The binder covers a surface made mostly of loops on an ATP-grasp domain-containing protein from Serratia. Exposed aromatic side chains, an acidic loop and a few helical residues all contribute to the site.

Target sequence: MNEKLGIPLKVWNGIEFGSYIEIAQEVQSKSDDTKRWIALYALQKMTEEMKNSVHSYDFIKKSKDFMYCVVDFEIPIRIIEFNDGFDVGDAVNLKYFTADTEDELVSIFKKEGINPELFVPPWRCDYPT

Starting antibody Fv: VH: QVQLQESGPGLVKPSETLSLTCTVSGFSVRGKFLHWVRQAPGKGLEWLGVINGEGFRRYNTPFTSRLTISVDTSKNQFSLKLSSVTAADTAVYYCAREKNYAIAHWGQGTLVTVSS VL: EIVLTQSPDFQSVTPKEKVTITCRASQSVGASLHWYQQKPDQSPKLLIKHVEDSASGIPSRFSGSGSGTDFTLTINSLEAEDAATYYCQQHNNYPQTFGQGTKLEIK

This is the structural model for those sequences.
Amino acid sequence: MNEKLGIPLKVWNGIEFGSYIEIAQEVQSKSDDTKRWIALYALQKMTEEMKNSVHSYDFIKKSKDFMYCVVDFEIPIRIIEFNDGFDVGDAVNLKYFTADTEDELVSIFKKEGINPELFVPPWRCDYPT
Amino acid sequence: QVQLQESGPGLVKPSETLSLTCTVSGFSVRGKFLHWVRQAPGKGLEWLGVINGEGFRRYNTPFTSRLTISVDTSKNQFSLKLSSVTAADTAVYYCAREKNYAIAHWGQGTLVTVSS
Amino acid sequence: EIVLTQSPDFQSVTPKEKVTITCRASQSVGASLHWYQQKPDQSPKLLIKHVEDSASGIPSRFSGSGSGTDFTLTINSLEAEDAATYYCQQHNNYPQTFGQGTKLEIK
């Protein structure tokens, strides 16, 4: 476990070594008709080409000058059941937070009730990308 | 109900440009890692390249001077152009979508024959 | 460029047998190694992602293992429908590359 962040060390090492740029968890939704994910993006691991793309998600483009972005969003179950091509573009109730330091990330986790121990690589929680 | 479908001429003359379009339904091409892969008859899979948005492109080394991959979000399509083709470019061409760092969705493939 | 070398190139197998296919990378690919199944006249299908994680809908008889440079796809108790060509693929470096393929046929 990364002692400062509370993220499992193997998972965080993947970010540090550049094996992936985001980690995520599926969490309990506040509504019976949606599924919910929380993700942490390491924006400094994205290439300048990716950060500056007109096709990047709005929360990425608006966060590109920060080190990290935490996003919390839901997708309606009817969309998930309709097709398996859903992604963050289908999200509702999306909110995001930016951070430049690990201390700021810890503050976001505490304020938003995020359990950092539950972060996994995106394929381990079917993160909608 | 994710679907990718390649379209374009099945026959291309040597020295001309091979041009294919992948039409996508069930997801938006915006912001996705979109691949082209080909397979010569009786041979293995050959990765050609990937695009994510207009600013991120990577092409396989032998194709860097001849290959262009582009995306059209308004039509929900992405495309391949391969210039100066020869008989060695005869293959089935697949478009595909990467999800979570693996190529998860593939088109049906389209055969392109390069012949006089 | 990372070269992936599969073994064997071809194997004729009896139903219910255990089948092992190997993939060796010319340099470390970490855990960025995937397996695809391609049946005759069909598109490739993602089978195992990230060394060991099954894709959605893949039967439990398929499993993956390995790390770094040496990887294995195992089919426990082969079924007739598993006759196909299998490819490993690495996503660790550009250009991404595929192994040359392993063709399985049913005796």

All structures here are computed, and every statement about binding is a prediction drawn from a modelled interface, not a measurement. Binder residues carry H: for the heavy chain or L: for the light chain, and target residues have no prefix. Numbering is sequential along each chain. Each variant is built on and compared with the parent, the best design up to that point.

## Variant 1: H:K99S and H:Y101M

Both mutations lie in CDR-H3. H:K99 only grazes D84 and T129, while H:Y101 rests against Y20, E22, P122 and W123 and hydrogen-bonds to E22 and the I21 backbone. Predicted binding is far weaker, and the starting design remains the parent. The variant cannot be placed reliably on the target. Methionine lacks tyrosine's ring and hydroxyl, a plausible cause, though losing the lysine may also matter.

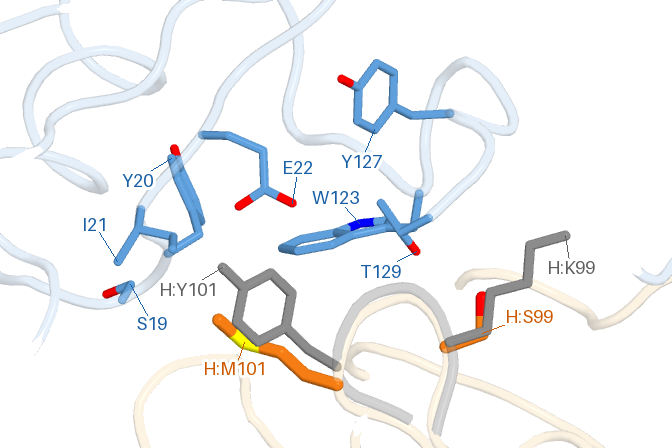
H:Y101M and H:K99S overlaid on the parent's pose near Y20, E22, W123 and T129, with old side chains gray, new ones orange and target residues blue. In every panel, a dashed line is a polar contact in that particular model; the text goes by what most predictions agree on, which may be fewer bonds.

## Variant 2: H:R30S

In CDR-H1, H:R30 lies against H55, close to the like charge of K61. The variant is predicted to bind worse and is dropped. Its pose is uncertain, but serine is probably too short to reach the target, a loss that would outweigh any relief from repulsion.

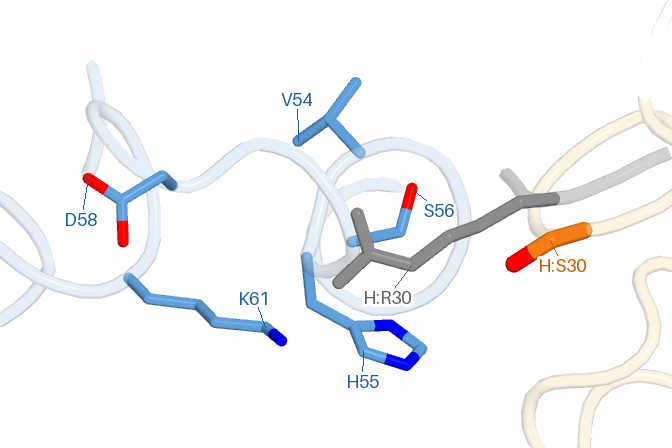
H:R30S beside V54, H55 and K61.

## Variant 3: H:E54H and H:K99N

H:E54 in CDR-H2 leans on H55, and H:K99 sits at the fringe of D84 and T129. Predicted binding is greatly reduced, so the parent stays. There is no dependable pose to explain why. As in variant 1, a positive charge near D84 is removed, which may be costly, but neither variant tests this alone.

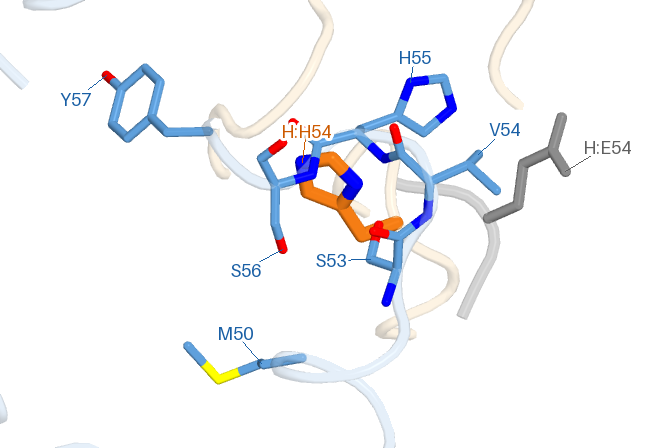
H:E54H overlaid on the parent's pose near S53, V54 and H55.

## Variant 4: H:N100H

H:N100 in CDR-H3 contacts P122 and W123 and hydrogen-bonds to the Y127 backbone. The variant is predicted to bind far better and becomes the parent. Histidine keeps those interactions and also reaches D126 and T129, suggesting that its ring fills the space more fully while preserving the polar contact. Elsewhere, H:G26 gains a backbone hydrogen bond with G85, and H:F56 loses touch with E49.

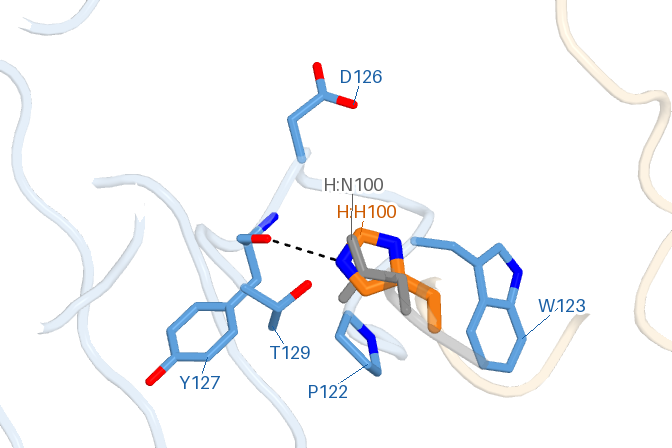
H:N100H among P122, W123, D126, Y127 and T129.

## Variant 5: H:G26Q and H:R30Y

In CDR-H1, H:G26 bonds backbone to backbone with G85, while H:R30 lies on H55 and hydrogen-bonds to it and to the V54 backbone. Predicted binding is essentially unchanged, and neither mutation is kept. The backbone bond of H:Q26 shifts to D84, and H:Y30 rests on V54 while retaining the bond to its backbone. H:Q3 and H:K32 add hydrogen bonds to D84 and G85, respectively, without net benefit. Tyrosine may supply the reach that serine lacks at this position.

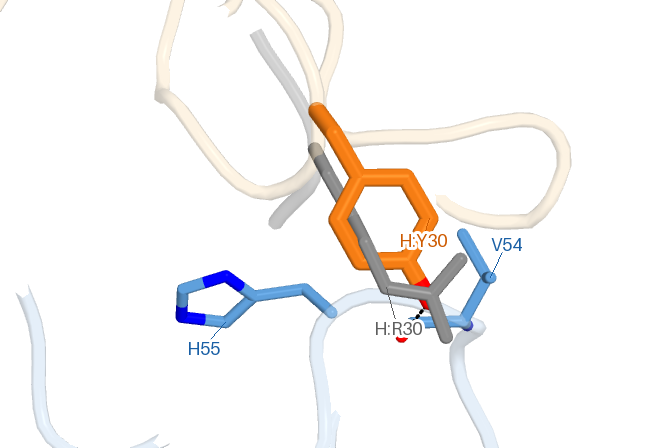
H:R30Y beside V54 and H55.

## Variant 6: H:S28Y and H:N52L

Neither H:S28 in CDR-H1 nor H:N52 in CDR-H2 has a lasting contact with the target. Predicted binding is improved, and both mutations pass into the parent. H:Y28 lies across N83 and D87 and hydrogen-bonds to N83. H:L52 sits against S53 and bonds to it through its own backbone. H:V2, H:G26 and H:F27 settle onto D84, while the salt bridge from H:K32 to D87 and the bonds to the G85 and V54 backbones disappear. Added surface coverage may explain the gain, but the two contributions cannot be separated here.

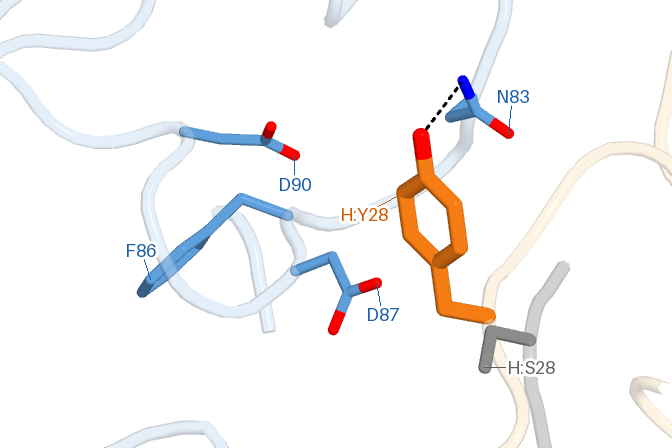
H:S28Y near N83, F86 and D87.

## Variant 7: H:G31S and H:Y101I

H:G31 in CDR-H1 just brushes S56. H:Y101 contacts Y20 and E22, with hydrogen bonds to E22 and the I21 backbone. The variant is predicted to bind far worse and is set aside. H:S31 reaches Y57 and bonds to the H55 backbone, but H:I101 retains only the Y20 contact. The lost tyrosine hydrogen bonds are the likelier cause, since an aliphatic side chain cannot replace them.

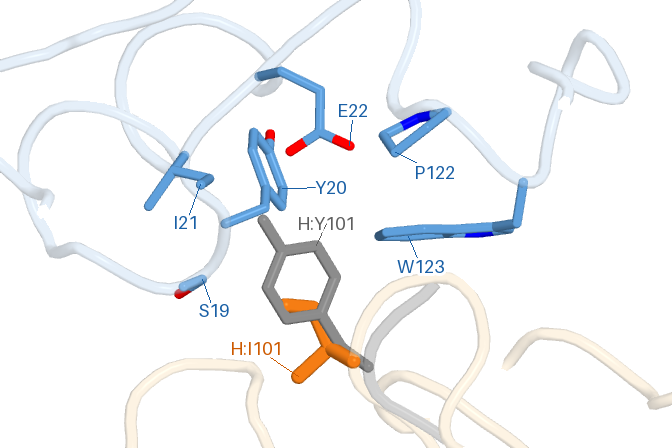
H:Y101I near Y20, I21 and E22.

## Variant 8: H:Y28S and H:E54G

H:Y28 covers N83 and D87 and bonds to N83, whereas H:E54 now only skims S53 and H55. Predicted binding is about the same, and the parent is retained. H:S28 still touches D87, and H:G54 stays peripheral. Tolerance of the return to serine hints that H:L52 matters more in variant 6, although the accompanying glycine clouds the comparison.

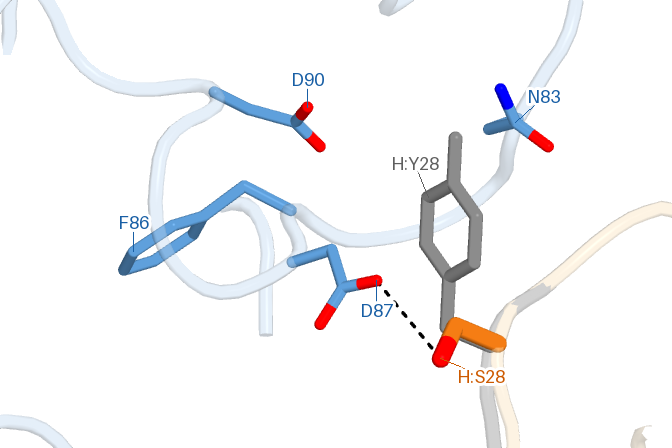
H:Y28S near N83, F86 and D87.

## Variant 9: H:Y101S and L:H50L

H:Y101 engages Y20, I21 and E22, and L:H50 in CDR-L2 rests against W123. Predicted binding is much weaker, and both mutations are discarded. No trustworthy pose emerges. Removing both rings probably strips away close packing, and the result fits the other replacements of H:Y101, but the share due to L:H50L is unknown.

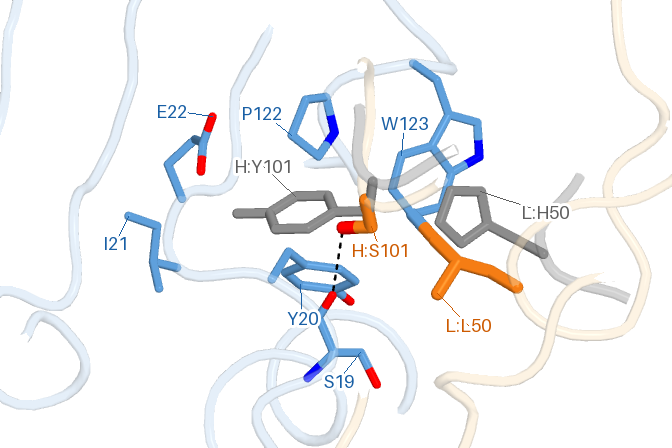
H:Y101S and L:H50L near Y20, E22 and W123.

## Variant 10: L:A31I and L:N92L

L:A31 in CDR-L1 and L:N92 in CDR-L3 make no consistent contact with the target. Predicted binding is stronger, making this variant the parent. L:I31 now meets W123, and L:L92 meets F17. Larger nonpolar side chains suit these aromatic surfaces and probably shield them from water, though either mutation could supply most of the gain.

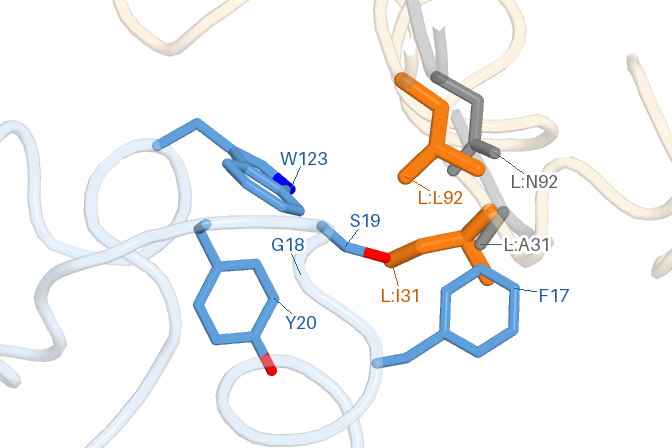
L:A31I and L:N92L near F17, S19 and W123.

## Variant 11: H:G26K and H:Y28R

H:G26 shares a backbone hydrogen bond with D84, and H:Y28 lies over N83 and D87. Predicted binding holds about level, so the parent stands. H:K26 keeps the backbone bond, which needs no particular side chain. H:R28 gives up N83 and forms a salt bridge with D87, apparently an even trade.

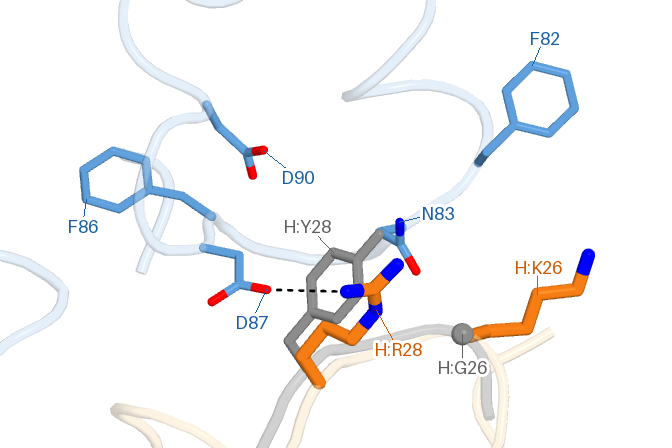
H:Y28R and H:G26K near F82, N83 and D87.

## Variant 12: H:G31N

H:G31 makes only glancing contact with H55 in this parent. The variant is predicted to bind about as well and is not carried forward. Asparagine touches V54 and Y57 and hydrogen-bonds to S56. The cost of taking a polar group out of water may offset these additions.

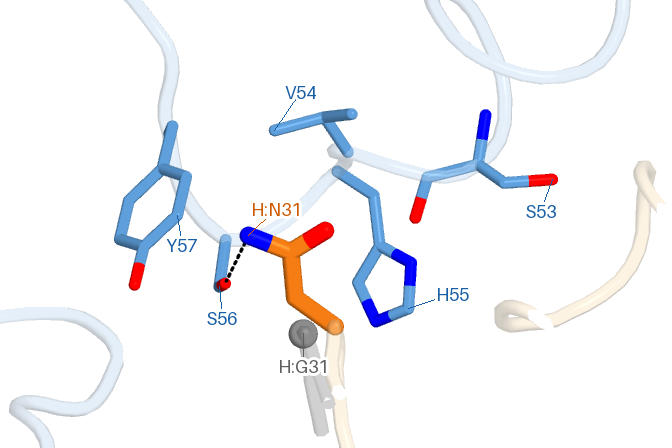
H:G31N beside V54, S56 and Y57.

## Variant 13: H:Y28S and H:E54G

The pair from variant 8 recurs in the current parent, where H:Y28 contacts N83 and D87 and H:E54 scarcely reaches S53. Predicted binding is again effectively unchanged, and the parent is kept. H:S28 hydrogen-bonds to D87, and H:G54 remains marginal. Neither replaced side chain appears essential.

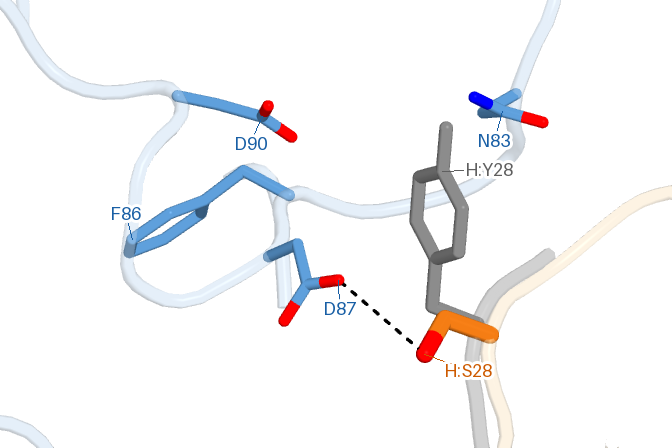
H:Y28S with N83, D87 and D90.

## Variant 14: H:Y28S and H:G55D

H:Y28 rests on N83 and D87, and H:G55 in CDR-H2 lightly brushes E49 and S53. Predicted binding is similar to that of the parent, which stays. H:S28 has no persistent contact, while H:D55 meets S53 and bonds to the V54 backbone. H:G26 and H:F27 release D84, and H:K32 replaces H:R30 as the salt-bridge partner of D87. These gains and losses seem to balance.

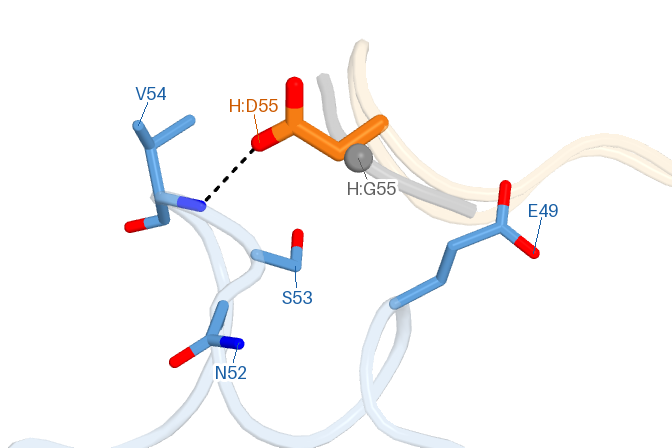
H:G55D near E49, S53 and V54.

## Variant 15: H:Y28F

This mutation removes the hydroxyl from H:Y28, which lies against N83 and D87. Predicted binding is practically unchanged, and tyrosine is retained. Phenylalanine keeps both contacts and adds F86, so the hydroxyl appears dispensable.

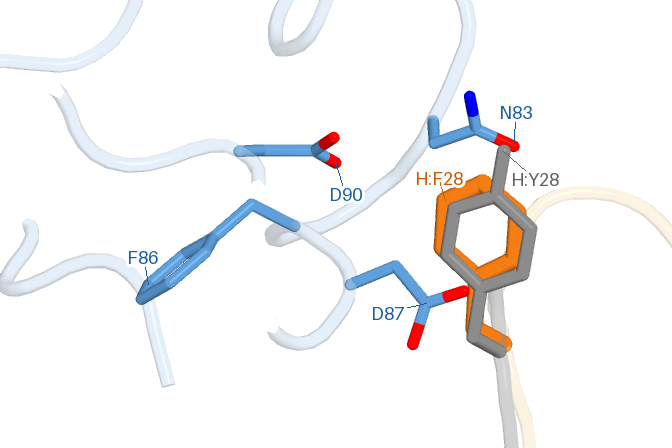
H:Y28F beside N83, F86 and D87.

## What the predictions favor

The best design is variant 10, which carries H:S28Y, H:N52L, H:N100H, L:A31I and L:N92L. It is predicted to bind far better than the start, and its interface is modelled with confidence.

Final sequence: VH: QVQLQESGPGLVKPSETLSLTCTVSGFYVRGKFLHWVRQAPGKGLEWLGVILGEGFRRYNTPFTSRLTISVDTSKNQFSLKLSSVTAADTAVYYCAREKHYAIAHWGQGTLVTVSS VL: EIVLTQSPDFQSVTPKEKVTITCRASQSVGISLHWYQQKPDQSPKLLIKHVEDSASGIPSRFSGSGSGTDFTLTINSLEAEDAATYYCQQHLNYPQTFGQGTKLEIK

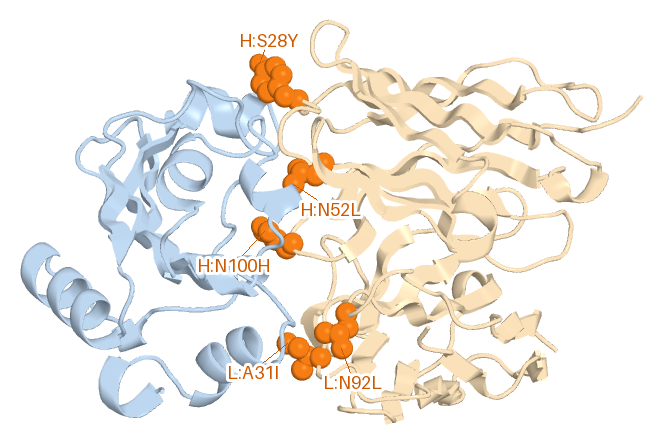
The final complex, with the target pale blue, the binder pale orange and side chains that differ from the start as orange spheres.

The predictions favor an interface centred on CDR-H3. Histidine at H:100, fitted against P122, W123 and D126 and bonded to the Y127 backbone, is the only gain traced to a single mutation. Beside it, H:Y101 offers a ring and hydrogen bonding to the stretch from Y20 to E22, and H:K99 forms a salt bridge with D84. Every variant replacing either is predicted to bind far worse, though each contains two mutations.

Around this core, the models favor nonpolar side chains at L:31 and L:92 against W123 and F17, probably leucine at H:52, and a large residue at H:30. Charges are complementary, with H:R58 facing E49, H:R97 facing D84, and L:E52 and L:D53 facing R124, although no variant tests these pairs. H:28 accepts varied side chains, and extra polar contacts from H:31 or H:55 bring no evident predicted benefit. The changes to avoid are shortening H:R30 to serine, removing the charge of H:K99, and giving up the ring and hydroxyl of H:Y101.